# Mutating a minibinder against a LamG domain-containing protein

The target is a LamG domain-containing protein: MKRVLTSLLIVGLTVLQTTASCQDSLPVLNKKTLLFSDDFTDTALGKNWILEVAEVERKACAVKDGQLELNTVGGVTAWYKKELRGNVLIEFDRRVVMEDGPNDRLSDLNQFWMATDPRRKMFSRKGDFKEYDSLQLYYVGMGGNYNTTTRMRRYDGGKLEIVGELKDSGHLLQPNKTYHIAILVKDGVSGFYVDGVRFFSYKDSRPFTHGWFGIRSTKSRQRIDRVRIWRIQ

The starting minibinder is: MFYVDDDPDPSSEESDRLFASFFEKLPDQPSSEQNAVFAAMYRASEAGSVEAMKAAGLDAAADFPDVLRALRR

All structures and binding changes here are computational predictions, not measurements.

## Round 1: P8F+S31R+G57A

Does P8F+S31R+G57A disrupt predicted association with the target? No, it promotes it, and this variant becomes the reference, the design that new mutations build on.

In binder helix 2, Ser31 contacts target Asp100 and Asp104. Arg31 also hydrogen-bonds to the backbone of target Gly101 and Pro102, and its positive charge plausibly suits this acidic loop. In the binder's N-terminal loop, Phe8 gains a backbone hydrogen bond to target Asn145, while position 57 in helix 3 stays off the interface. No mutation can be credited alone.

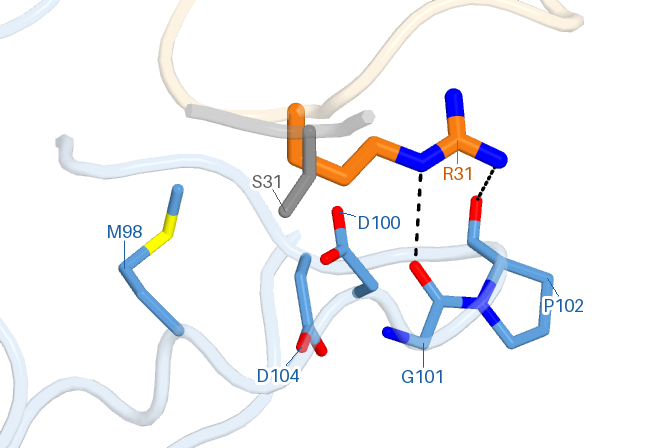
S31R beside target Asp100, Gly101, Pro102 and Asp104, with the old side chain gray, the new orange and target residues blue. These views use one predicted model apiece and draw its polar contacts as dashes; the text follows the consensus of the predictions, so the two can differ.

## Round 2: D7Q+A39Y

Can D7Q+A39Y out-bind the reference in the prediction? No, it falls far short.

The model cannot place this variant reliably. The binder's loop residue Asp7 forms salt bridges with target Arg151 and Arg153, which neutral glutamine cannot do. Tyrosine may also crowd helix 2 where Ala39 grazes target Tyr146.

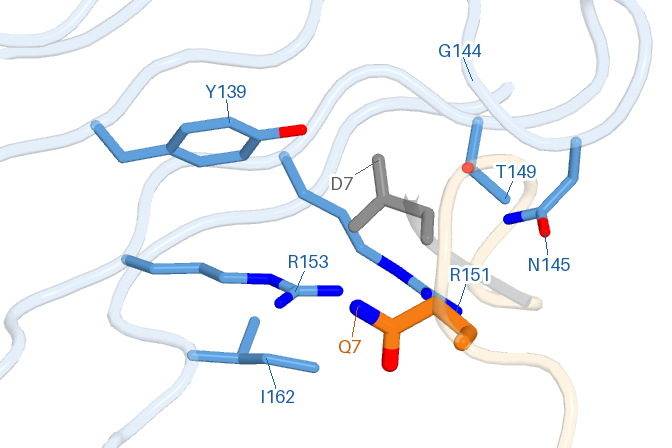
D7Q overlaid on the reference pose, near target Tyr139, Arg151 and Arg153.

## Round 3: Y3M+F8E+Y42W

Is Y3M+F8E+Y42W a predicted gain, loss or wash? A loss.

In binder helix 2, Trp42 still rests against target Asn145 but loses tyrosine's hydrogen bond to target Arg151, suggesting that the hydroxyl matters. In the binder's loop, Glu8 drops the backbone bond to Asn145, and neither Tyr3 nor Met3 makes lasting contact.

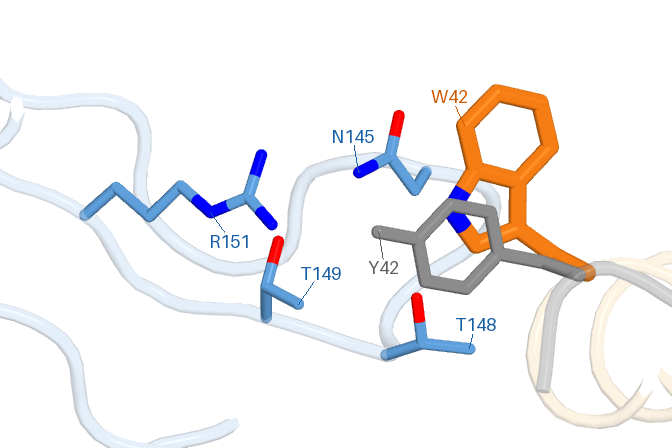
Y42W beside target Asn145, Thr149 and Arg151.

## Round 4: S32N+N35T

Does S32N+N35T give the target a stronger predicted partner? No, a much weaker one.

In binder helix 2, Asn35 hydrogen-bonds to the backbone of target Leu106 and Tyr146. Thr35 still touches Tyr146 but loses those bonds, perhaps for lack of reach. Nearby, binder position 32 gives up a glancing contact with target Met98.

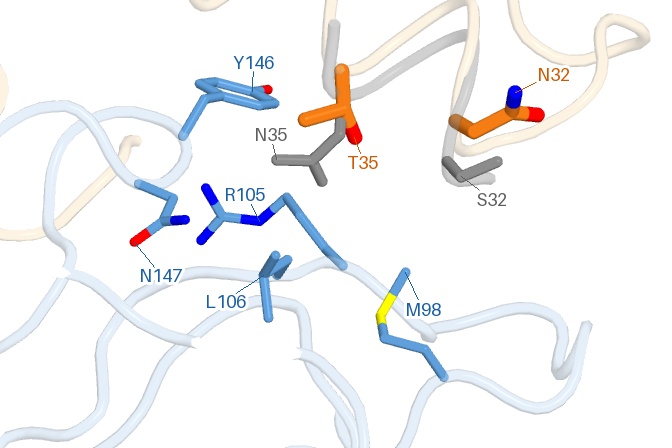
N35T and S32N near target Met98, Leu106 and Tyr146.

## Round 5: V4T+R31W+F38V

Does V4T+R31W+F38V tighten or loosen the modelled complex? It loosens it greatly.

The binder shifts. Its Trp31 lies against target Asn103, Arg105 and Lys219 without arginine's hydrogen bonds, and its loop loses the links from position 4 to target Thr218 and from Asp5 to target Arg105. In binder helix 2, Val38 keeps phenylalanine's contact with target Tyr146.

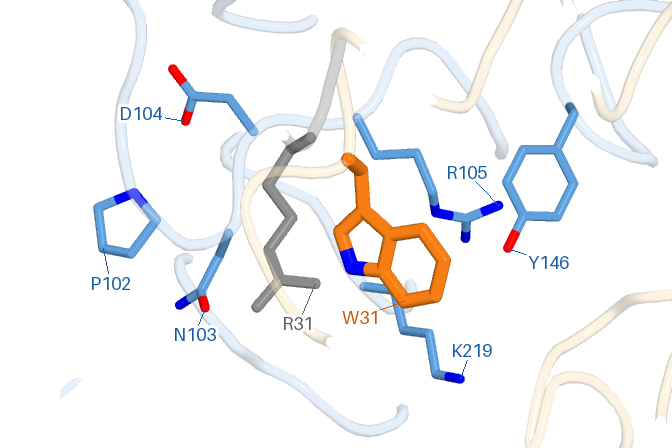
R31W, with the old binder overlaid on the new pose, near target Asn103, Arg105 and Lys219.

## Round 6: R31S+E46K

Is binding expected to get worse or better with R31S+E46K? Much worse, most likely.

No dependable binding arrangement emerges. Serine probably cannot match binder Arg31's reach. In the same helix, Glu46 forms a salt bridge with target Lys167, so lysine there could turn attraction into repulsion.

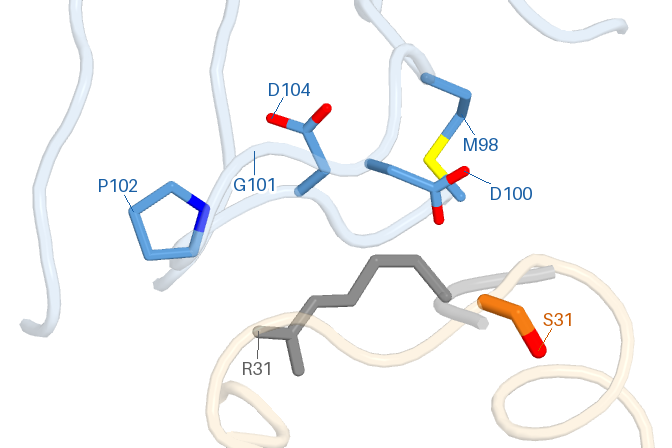
R31S overlaid on the reference pose, near target Asp100, Pro102 and Asp104.

## Round 7: D7W+N35L

Does D7W+N35L disrupt the modelled association? Yes, severely.

The binder's placement becomes uncertain, plausibly because both mutations remove polar anchors. Tryptophan lacks the charge that pairs binder Asp7 with target Arg151 and Arg153, and leucine's side chain cannot replace binder Asn35's hydrogen bonds.

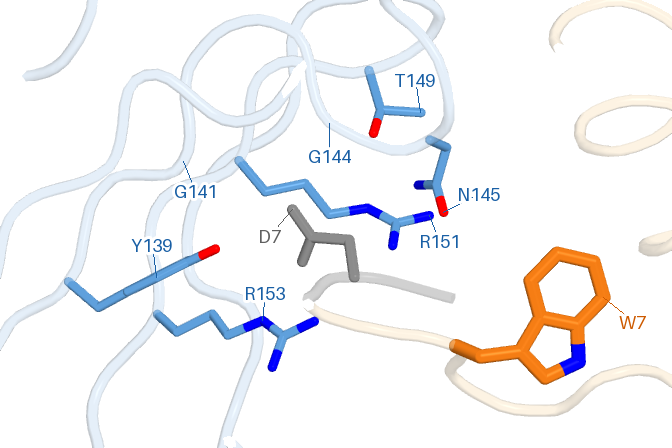
D7W overlaid on the reference pose, near target Tyr139, Arg151 and Arg153.

## Round 8: V4P+N35Q

Can V4P+N35Q out-bind the reference? Yes, it is predicted to, and it becomes the new reference.

Binder Pro4 keeps valine's contact with target Lys219, while its backbone hydrogen bond moves from target Thr218 to Arg105. Binder Gln35 preserves asparagine's bonds to the backbone of target Leu106 and Tyr146. Proline may stiffen the loop, but the contacts alone do not explain the gain.

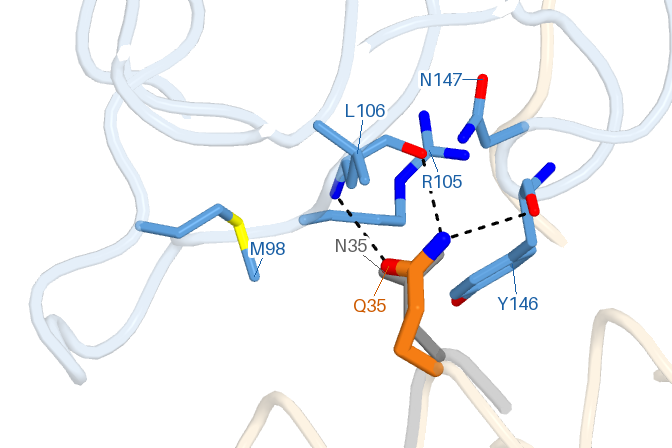
N35Q beside target Leu106 and Tyr146.

## Round 9: P27E+M41L

Gain, loss or wash for P27E+M41L? A large predicted loss.

The model finds no convincing complex, although neither binder Pro27, in a loop, nor Met41, in helix 2, steadily touches the target in the reference. Contacts offer no explanation; these residues may support the binder's own shape.

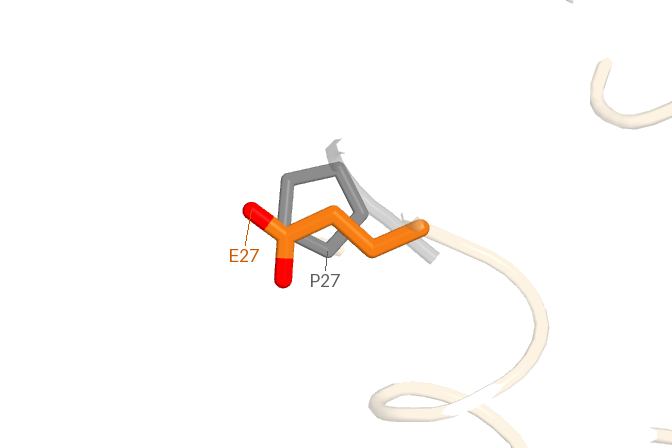
P27E, with no target residue close enough to draw.

## Round 10: F23D+A39L

Is F23D+A39L predicted to make a stronger partner? No, a far weaker one.

How this variant would dock is unclear. In binder helix 1, aspartate removes the Phe23 ring that lies against target Lys219. Leucine at binder position 39 may be too bulky where alanine skims target Tyr146 and Thr148.

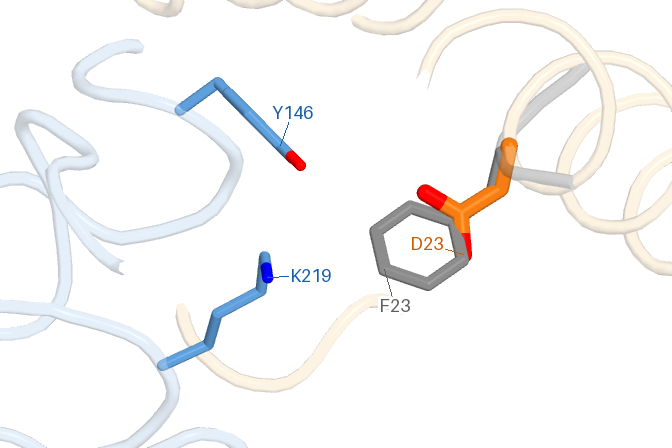
F23D overlaid on the reference pose, near target Tyr146 and Lys219.

## Round 11: D7S+P30T+R43Y

In the model, does D7S+P30T+R43Y tighten or loosen the complex? It loosens it sharply.

The resulting pose is unreliable. Serine cannot reproduce binder Asp7's salt bridge with target Arg153, a likely cost. However, the binder also loses helix 2's Arg43, which touches target Thr148, and Pro30, a loop residue off the interface.

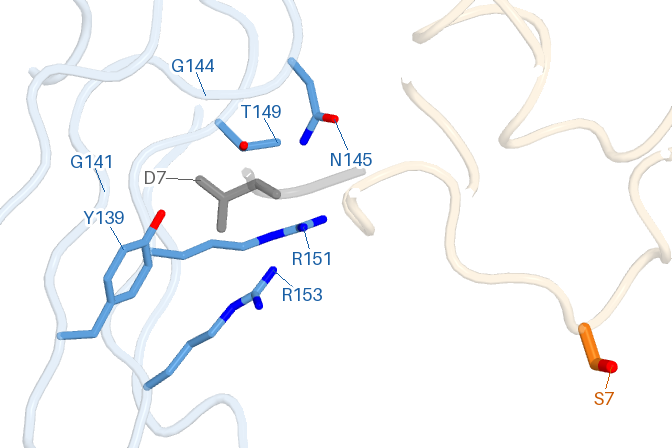
D7S overlaid on the reference pose, near target Tyr139, Arg151 and Arg153.

## Round 12: P4L+D7E+A39S

Does predicted binding get worse or better with P4L+D7E+A39S? Most likely far worse.

Binder Glu7 keeps its charge yet loses the salt bridge to target Arg153, reaching target Asn110 and Phe129 instead, so length seems to matter too. Binder Leu4 loses proline's contacts. A new hydrogen bond from binder Ser39 to target Tyr146's backbone does not compensate.

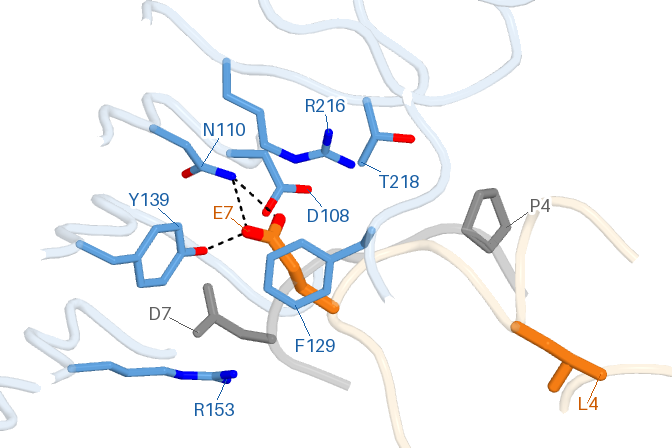
D7E and P4L near target Asn110, Phe129, Arg153 and Thr218.

## Round 13: P4V+R31S

Does P4V+R31S disrupt the computed association? Yes, badly.

Both mutations restore starting residues. Binder Val4 only brushes target Thr218, Ser31 lets go of target Pro102 and Asp104, and binder Gln35 loses its bond to target Tyr146. This suggests that Pro4, Arg31 or both contribute substantially.

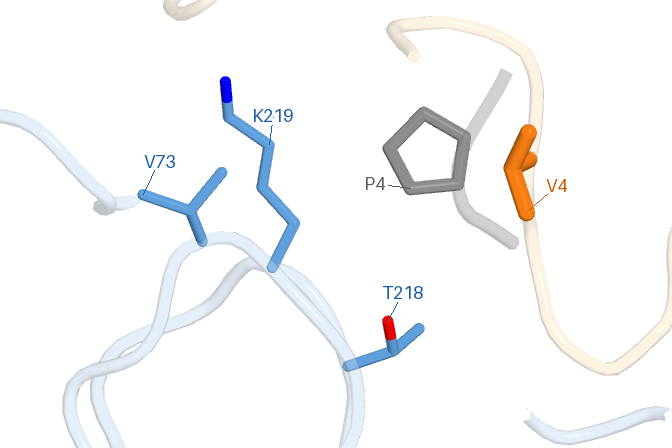
P4V near target Val73, Thr218 and Lys219.

## Round 14: Y3W+F8R+R31E

Can Y3W+F8R+R31E out-bind the reference? No, its predicted binding is much weaker.

Binder Glu31 loses the hydrogen bond to target Pro102 and sits against target Asp104, probably an unfavorable pairing of acids. In the binder's loop, Trp3 loses tyrosine's contact with target Tyr146, while Arg8, like Phe8, hardly meets target Asn145.

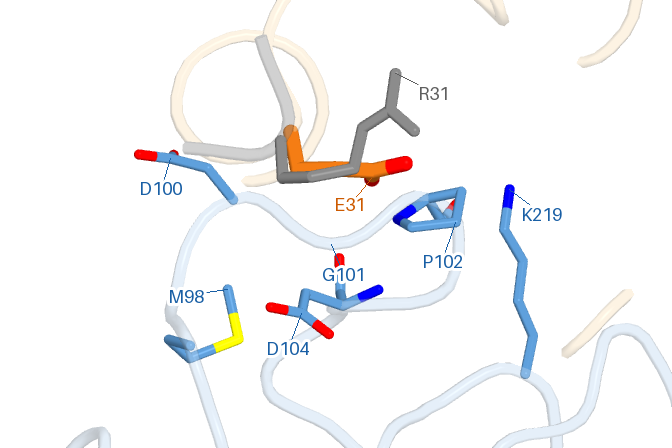
R31E beside target Asp100, Pro102 and Asp104.

## Round 15: F23L+A36E

Is F23L+A36E a gain, loss or wash in the model? A loss.

Binder Leu23 gives up phenylalanine's packing against target Lys219 and only grazes target Tyr146, so a smaller hydrophobic side chain may not suffice. Binder position 36, in helix 2, has no stable target contact before or after.

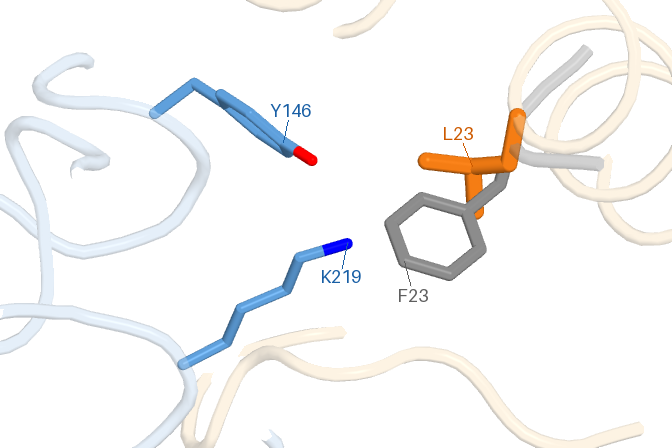
F23L near target Tyr146 and Lys219.

## Round 16: D5Y+R31F+Y42W

Does D5Y+R31F+Y42W offer the target a stronger partner? No, a far weaker one is predicted.

The model cannot settle on a pose. The binder's loop residue Asp5 pairs with target Arg105 and hydrogen-bonds to target Ser107, Asn145 and Tyr146, a network tyrosine probably breaks. The other mutations remove the groups that likely bond to target Pro102 and Arg151.

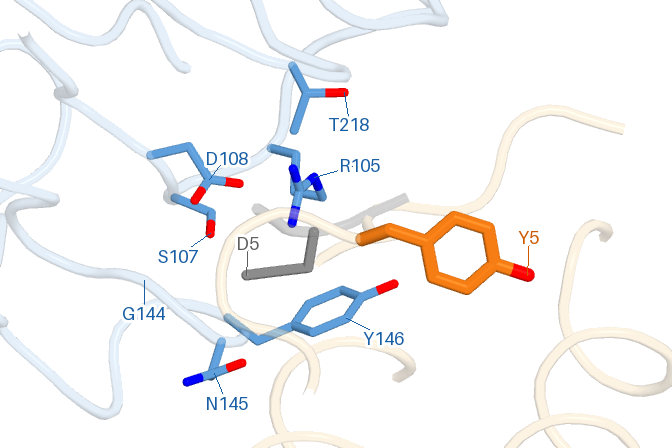
D5Y among target Arg105, Ser107, Asn145 and Tyr146.

## What the predictions favor

The best design comes from round 8 and carries V4P+P8F+S31R+N35Q+G57A, with far better predicted binding than the start.

Its sequence is: MFYPDDDFDPSSEESDRLFASFFEKLPDQPRSEQQAVFAAMYRASEAGSVEAMKAAALDAAADFPDVLRALRR

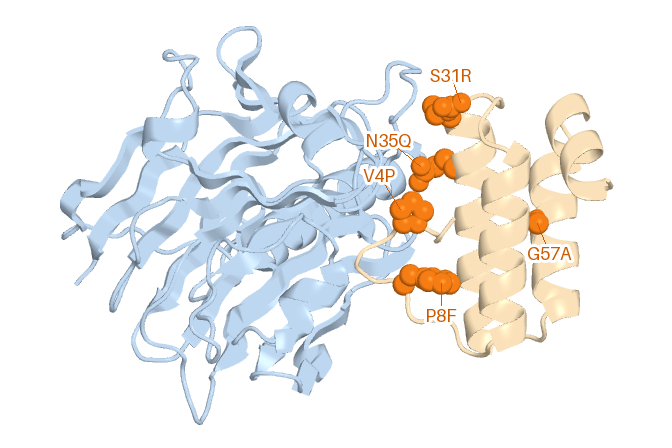
The final complex, with the target pale blue, the binder pale orange and mutated side chains as orange spheres.

Every round combines mutations, so preferences at single positions are inferences. The predictions favor a short run of acidic side chains, with binder Asp5, Asp6 and Asp7 pairing with target Arg105, Arg153 and Arg216: Asp5 with Arg105, Asp6 with Arg216 and Asp7 with Arg153. Proline fits well just before them.

Along binder helix 2, they favor Arg31 at the target's acidic loop, an amide at position 35 for the backbone of target Leu106 and Tyr146, Tyr42 for target Arg151, and Glu46 opposite target Lys167. Binder Phe23 and Phe38 supply aromatic packing against target Lys219 and Tyr146, respectively.

The predictions disfavor variants that replace binder Asp7, even with glutamate, remove Arg31 or the amide at 35, or add bulk at 5, 39 or 42. They also favor leaving binder Pro27 and Met41 alone, even though neither steadily touches the target.